Substitutions in a nanobody modelled against a bacterial HPt domain

Target, an HPt domain-containing protein from Desulfovibrionaceae: MLRDISRRYFADEFELNEPDVEELIQEALTTLAKGIEKLEQCFDQGHEAAELKEIAHALKGNLLNMGLPDQAQKALDVEDELEQDRELARSHFLALKRELENF

Starting nanobody: QVQLQESGGGLVQAGGSLRLSCAASGISISDFNVAWYRQTPGKQRERIAIIFKDGGINYVDSVKGRFTISRDDAKNTMYLQMNSLIPEDTAVYYCNLLSADEYSFLLFWGRGTQVTVSS

Modelled complex:
Amino acid sequence: MLRDISRRYFADEFELNEPDVEELIQEALTTLAKGIEKLEQCFDQGHEAAELKEIAHALKGNLLNMGLPDQAQKALDVEDELEQDRELARSHFLALKRELENF
Amino acid sequence: QVQLQESGGGLVQAGGSLRLSCAASGISISDFNVAWYRQTPGKQRERIAIIFKDGGINYVDSVKGRFTISRDDAKNTMYLQMNSLIPEDTAVYYCNLLSADEYSFLLFWGRGTQVTVSS
């Protein structure tokens, strides 16, 4: 479902042919997976809120560039919650991660 | 705010040459792959030339030997030199930046510039 939304975004917004869409999707997915893994590791290791916010901010940008504004908003929510309620931010991050695993 | 601005398009006779420029603002192109795409009415965009961040260069067969992509990171500008133009090169040309590093995916497009090659 999310993969189809992102594929249509690249194809329709930029009128790209199928090979170029697939290339962009693969690049975006690889980057997204690295960001998710990094953020989870930093949560688990107790890193500072500032570092977690930088990674969450990058995830938001990645999701916007993939045409997934609803998921990007969820990443922004994580970014905004990090200094005020780290456990809530982590819970929302893990929910976003599960949503993106079905990509 | 990041903006890409193409220039240098226009009308040219077959056999002629044009040089397209794409100036970037709001971001440094040095960390990006830079590419040119083109699109004819009713068709999809085609990537015709790319310079990878590491310096590798690739062209599609239809432009090899005629087109040269280049970048000037100090001027924050990329170029496409188009020689031996033919009517089939008529299209809107778009510049493109892509960066996919460890956990950051950034994609930017220019607004396009028209190139028209008359016989």

The site was mostly helical, with a loop at target Glu15, Leu16 and Asn17. The nanobody's framework met this loop and nearby Phe14 and Glu23, while CDR3 lay against helical residues including Phe10, Glu27, Thr31 and Asn62. Numbering is sequential along each chain, and substitutions always refer to the nanobody. All structures and outcomes described here were predicted by computation, and none was measured.

The first mutant was Phe52Arg/Tyr103Leu/Ser104Arg. Phe52 in CDR2 had no stable contact; in CDR3, Tyr103 rested against target Lys34, Gly35 and Lys38, and Ser104 grazed Thr31 and Asn62. The combination was computed to be favorable and became the running best. Arg52 formed a salt bridge with target Glu23, Arg104 leaned on Ala58, and Leu103 kept only a backbone hydrogen bond to Asn62. Either arginine could plausibly have helped, but the three effects were not separated.

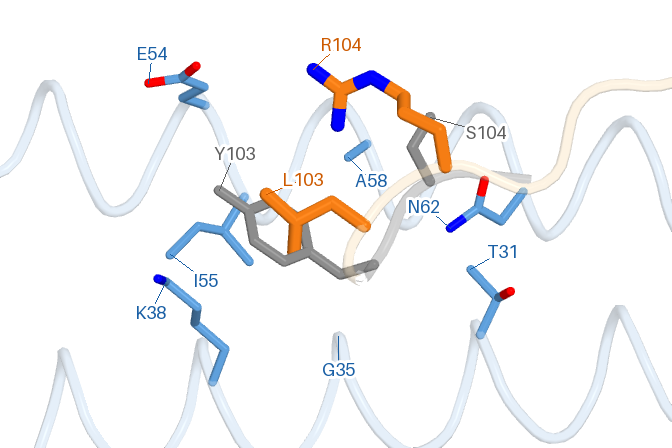
Tyr103Leu and Ser104Arg near target Lys38, Ala58 and Asn62, with old side chains gray, new ones orange and target residues blue. These views use one predicted model apiece and draw its polar contacts as dashes; the discussion ignores those that don't recur across predictions.

Ala100Ser altered a CDR3 residue lying against target Glu27. Predicted affinity was essentially unchanged, and the running best stood. Serine added hydrogen bonds to Thr31 and the Glu27 backbone, which perhaps only repaid the cost of removing water from its hydroxyl.

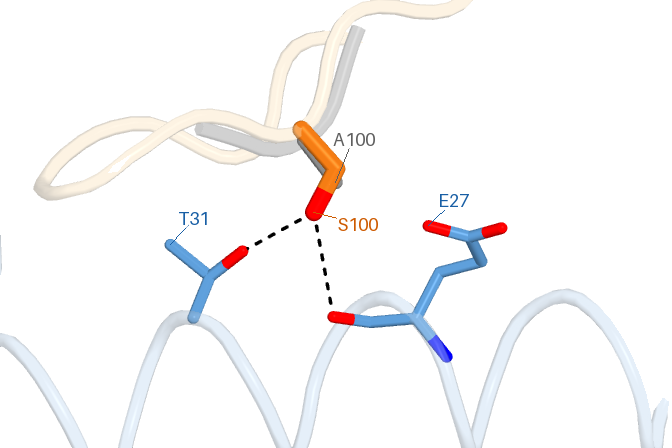
Ala100Ser beside target Glu27 and Thr31.

Phe105Glu replaced a CDR3 ring that contacted target Phe10, Glu27, Ala28, Thr31 and Asn65, at a position whose backbone hydrogen-bonded to Asn62 and Asn65. It was expected to reduce affinity greatly and was dropped. The nanobody could no longer be placed reliably, probably because a carboxylate suited neither the partly nonpolar surface nor neighboring Glu27.

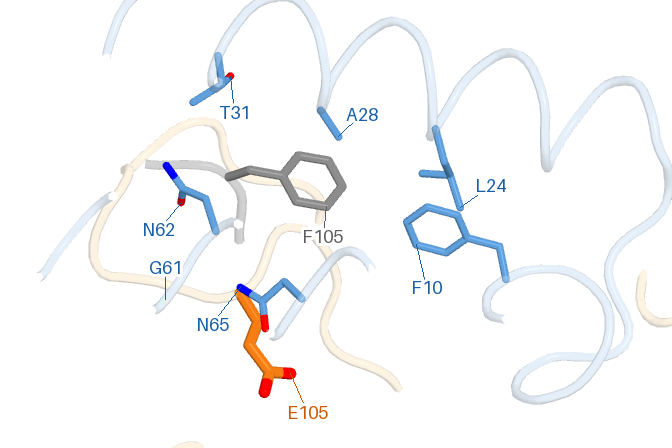
Phe105Glu, overlaid on the earlier pose, near target Phe10, Ala28 and Thr31.

Leu103Val/Phe105Tyr/Leu106Arg changed the same ring along with Leu103, backbone-bonded to target Asn62, and Leu106, which brushed Asn65. This mutant was computed to be unfavorable and was not kept. Tyr105 retained the ring's contacts and hydrogen-bonded to the target Leu24 backbone, Val103 reached Gly35 and Lys38, and Arg106 still only brushed Asn65. Nanobody Leu98 and Leu107 both lost contact with Leu24, so the hydroxyl may have disturbed local packing, although it was not tested alone.

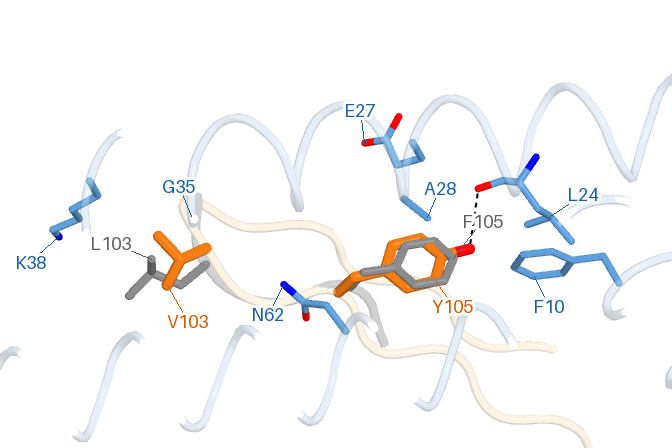
Phe105Tyr and Leu103Val near target Phe10, Leu24, Gly35 and Lys38.

Ser30Gly removed a CDR1 side chain that made no lasting contact. The result was computed to be neutral, leaving the running best in place. Glycine likewise stayed clear of the target.

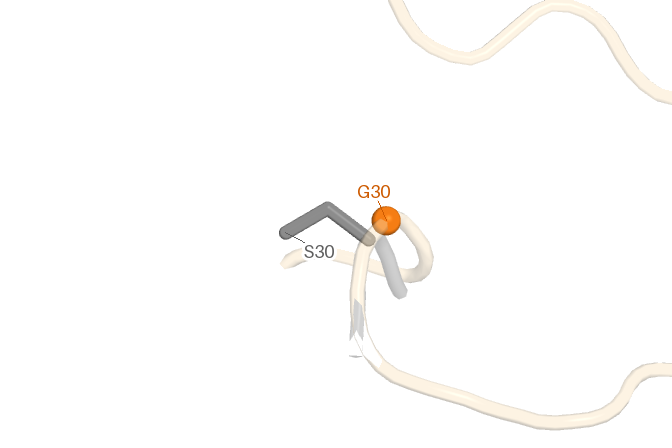
Ser30Gly, with no target residue close enough to draw.

Ser28Thr involved another CDR1 residue away from the interface. No appreciable change in affinity was expected, and it was not adopted. The added methyl group found nothing on the target to touch.

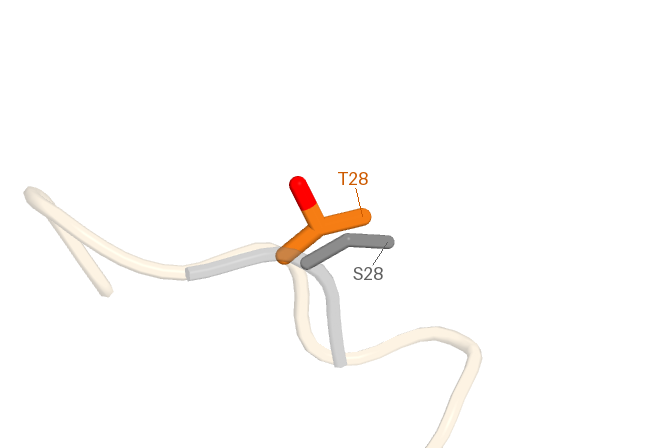
Ser28Thr, with no target residue nearby.

Ser28Thr/Ile29Phe/Ala100Ser combined two noncontacting CDR1 positions with the alanine beside target Glu27. The computed effect was negligible, and the running best remained. Ser100 hydrogen-bonded to Glu27, again without evident benefit, while Thr28 and Phe29 did not engage the target.

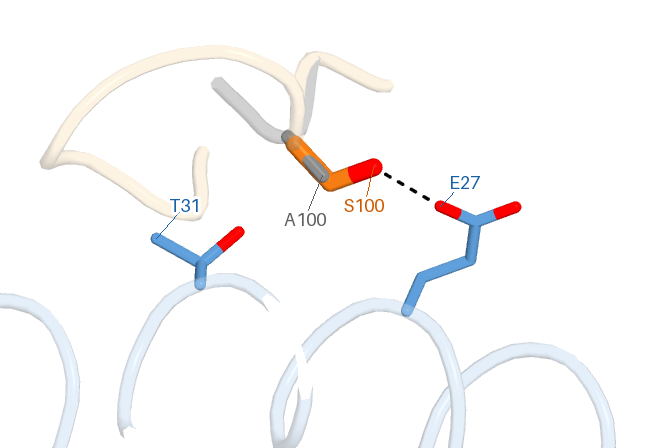
Ala100Ser in the triple mutant, with target Glu27 and Thr31.

In Ser30Gly/Phe32Lys/Ser99Asn/Ala100Ser, which spanned CDR1 and CDR3, only Ala100 had been in steady contact, with target Glu27. The set was expected to enhance affinity and became the running best. Ser100 hydrogen-bonded to Glu27 and Thr31, the other new residues made no stable contact, and nanobody Leu98 and Asp101 lost interactions with Leu24 and Thr31, respectively. Because Gly30 and Ser100 had each been neutral alone, Lys32, Asn99 or the combination was probably responsible. Lysine may have complemented the acidic target from a distance, but the contacts did not explain the gain.

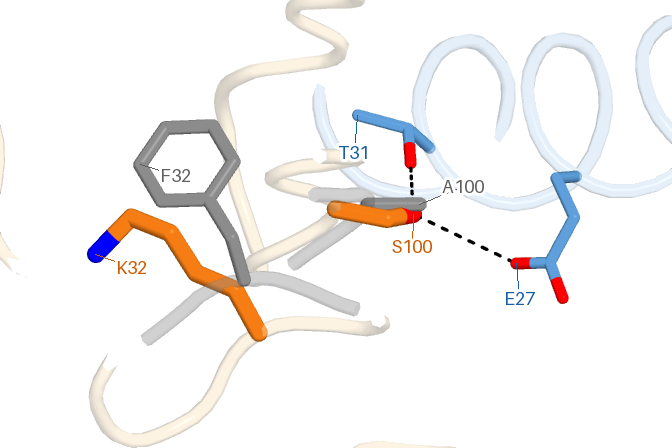
Ala100Ser and Phe32Lys, shown with target Glu27 and Thr31.

Gly56Asn added a side chain at a CDR2 position that did not meet the target. It was computed to be neither favorable nor unfavorable and was set aside. Asparagine also found no partner.

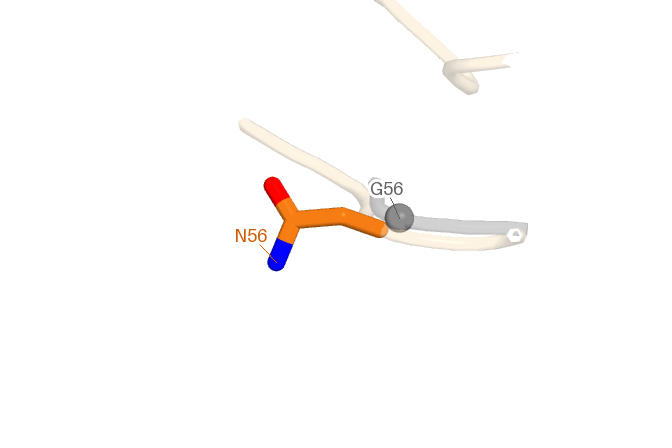
Gly56Asn, with no target residue in range.

Asn33Thr/Arg52Gly/Asp101Asn/Glu102Phe replaced the arginine paired with target Glu23 and three residues in light contact: CDR1 Asn33 with Glu27, and CDR3 Asp101 and Glu102 around Thr31. A large reduction in affinity was expected, and the mutant was discarded. Phe102 settled against target Lys34 and Lys38 and Asn101 still grazed Thr31, but Thr33 and Gly52 made no lasting contact. The missing salt bridge was a likely contributor, as was the removal of acidic groups near the lysines.

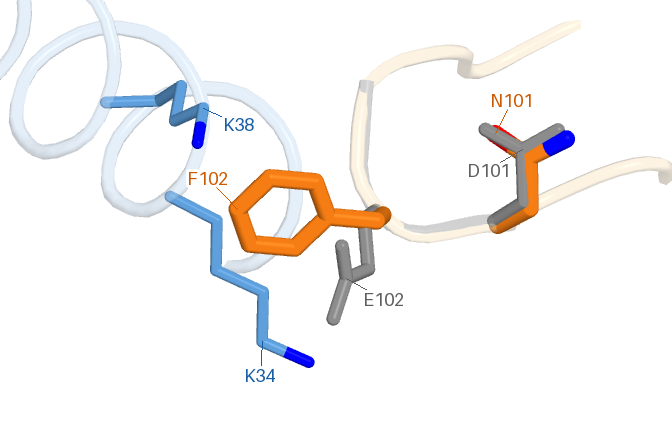
Glu102Phe and Asp101Asn with target Lys34 and Lys38.

Phe105Lys put a positive charge in place of the ring held among target Phe10, Glu27, Ala28 and Thr31. It was computed to be strongly unfavorable and was not retained. As with glutamate, no reliable binding geometry emerged. The failure of both charges suggested a need for nonpolar bulk here, rather than charge pairing with Glu27.

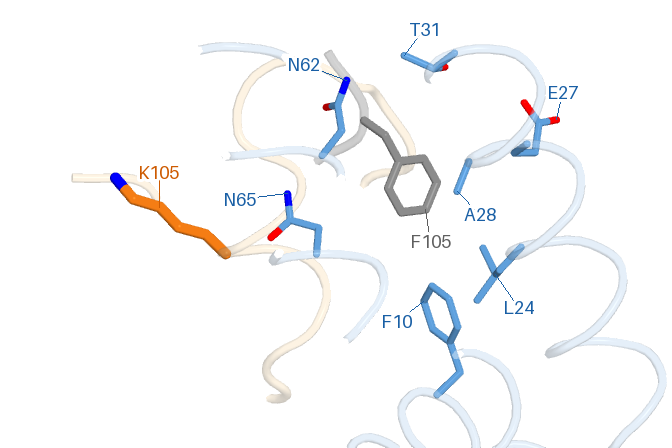
Phe105Lys, overlaid on the earlier pose, near target Phe10, Glu27 and Thr31.

Arg104Ser restored the starting residue where arginine now lightly touched target Thr31, Ala58 and Asn62. The reversion was expected to reduce affinity, so arginine stayed. Serine still grazed Thr31 and Asn62 but fell short of Ala58. This single change supported a contribution from Arg104, perhaps through its reach or its charge near target Glu54.

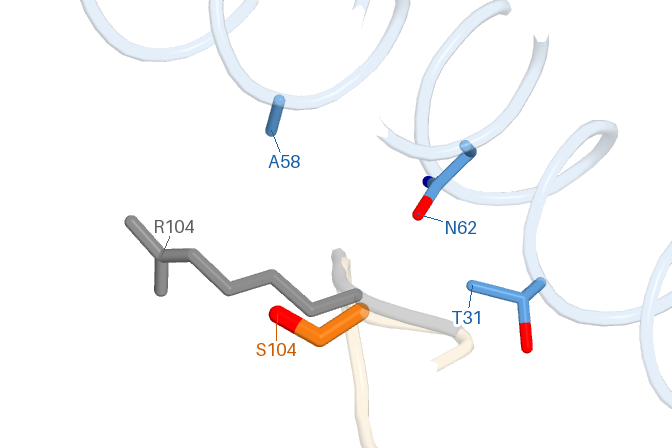
Arg104Ser beside target Thr31, Ala58 and Asn62.

Asp101Glu lengthened a CDR3 side chain that skimmed target Thr31. This substitution was computed to be favorable and was carried into the running best. Glu101 itself had no steady contact, and nanobody Ser100 lost its hydrogen bond to Thr31, but Leu103 now nestled against target Lys34, Gly35 and Lys38. The benefit may therefore have come indirectly, from a shift in the loop.

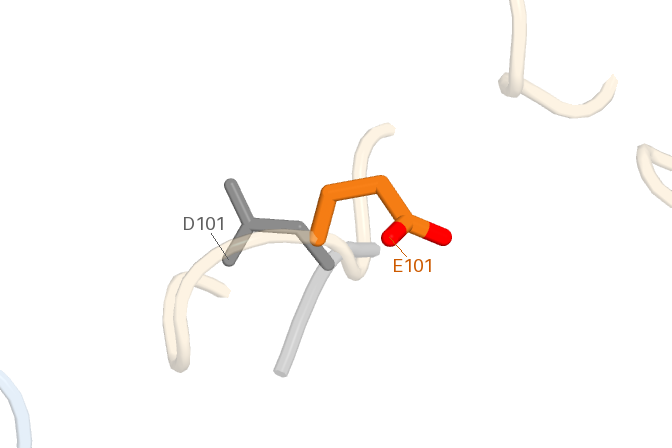
Asp101Glu, with no target residue close enough to draw.

Arg52Asn/Ser100Arg/Arg104Val/Leu107Phe changed the residues paired with target Glu23, grazing Glu27 and Thr31, resting on Ala58, and covering Phe14 and Leu24, respectively. It was expected to reduce affinity sharply and was abandoned. Arg100 formed a salt bridge with Glu27 and Phe107 contacted Phe10, Phe14 and Asn65, but Asn52 lost Glu23 and Val104 only brushed Ala58. The new interactions apparently did not compensate for removing both original arginines, though no single cause was isolated.

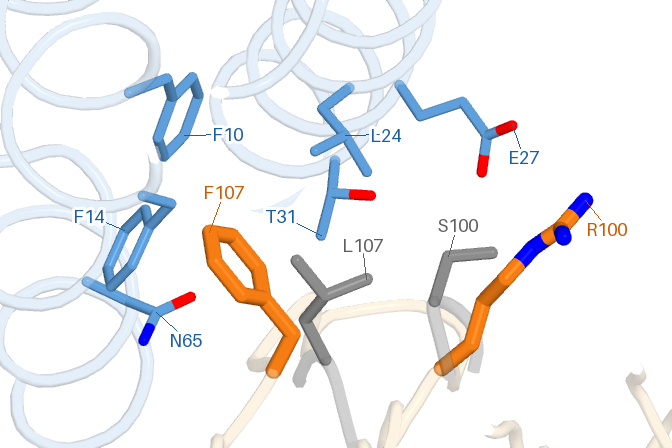
Leu107Phe and Ser100Arg near target Phe10, Phe14, Glu27 and Asn65.

Leu98Val shortened a CDR3 residue lying against target Glu27. An enhancement of affinity was expected, and the mutant became the running best. Valine made only glancing contact with Leu24 and Glu27. It may have relieved crowding beside the glutamate or steadied the base of the loop, since added contact did not account for the result.

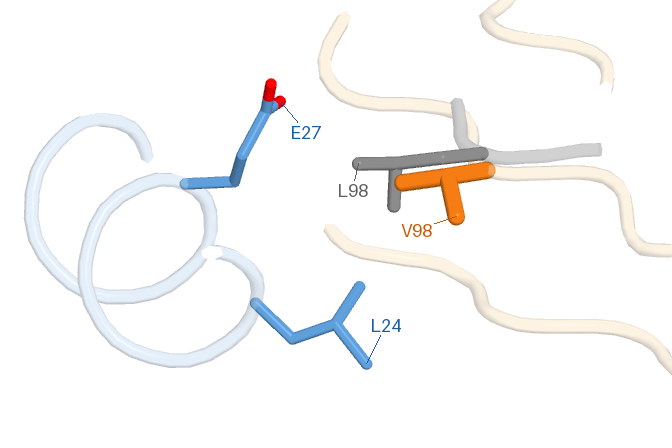
Leu98Val beside target Leu24 and Glu27.

Ser100Phe/Leu103Asn/Phe105Leu altered the serine near target Glu27 and Thr31, the leucine against Lys34, Gly35 and Lys38, and the ring beside Phe10 and Ala28. The mutant was computed to be highly unfavorable and was not kept. Phe100 took over much of the old ring's surface and Leu105 lay against Asn62 and Asn65, but neither contacted Phe10. Asn103 retained only its backbone bond. Relocating the ring seemed a poor replacement, although lost packing at position 103 could also have mattered.

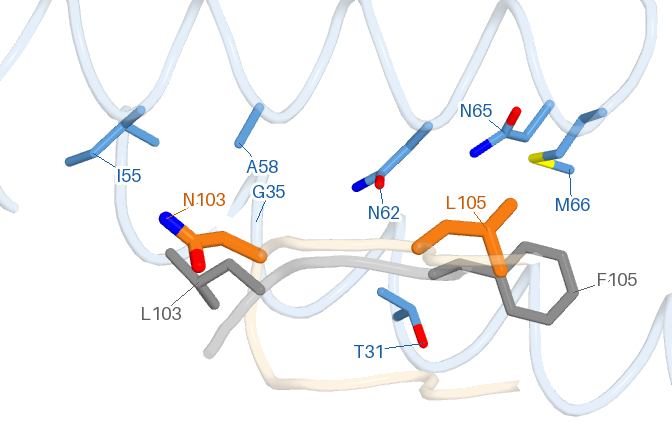
Phe105Leu and Leu103Asn near target Gly35, Asn62 and Asn65.

The best design overall carried Ser30Gly/Phe32Lys/Phe52Arg/Leu98Val/Ser99Asn/Ala100Ser/Asp101Glu/Tyr103Leu/Ser104Arg. It had a confidently modelled interface and was expected to have much higher affinity than the starting nanobody.

Final nanobody: QVQLQESGGGLVQAGGSLRLSCAASGISIGDKNVAWYRQTPGKQRERIAIIRKDGGINYVDSVKGRFTISRDDAKNTMYLQMNSLIPEDTAVYYCNLVNSEELRFLLFWGRGTQVTVSS

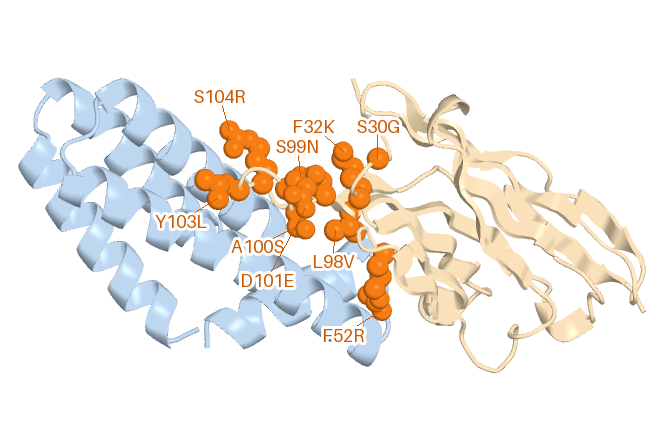
The final complex, with the target pale blue, the nanobody pale orange and the substituted side chains as orange spheres.

Overall, the predictions favored phenylalanine at nanobody position 105, against target Phe10, Glu27, Ala28 and Thr31, with backbone hydrogen bonds to Asn62 and Asn65. Around it they favored Arg104 reaching Ala58, Leu103 against Lys34, Gly35 and Lys38, and Arg52 paired with Glu23, although the last two were never varied alone. Valine was preferred to leucine at 98, and glutamate to aspartate at 101.

The rest of the modelled interface was not tested by single substitutions. Nanobody Tyr37, Leu107 and Trp109 together covered target Phe10, Phe14, Leu16 and Leu24; Gln39, Gln44 and Arg45 held the target loop; Arg47 paired with Glu23; and Asn33 hydrogen-bonded to Glu27. The predictions argued against a charge at 105, shortening Arg104 to serine, and combinations that gave up Arg52 or Phe105 for contacts elsewhere. Extra hydrogen bonds from position 100 and small changes at noncontacting positions 28, 30 and 56 brought no computed benefit on their own.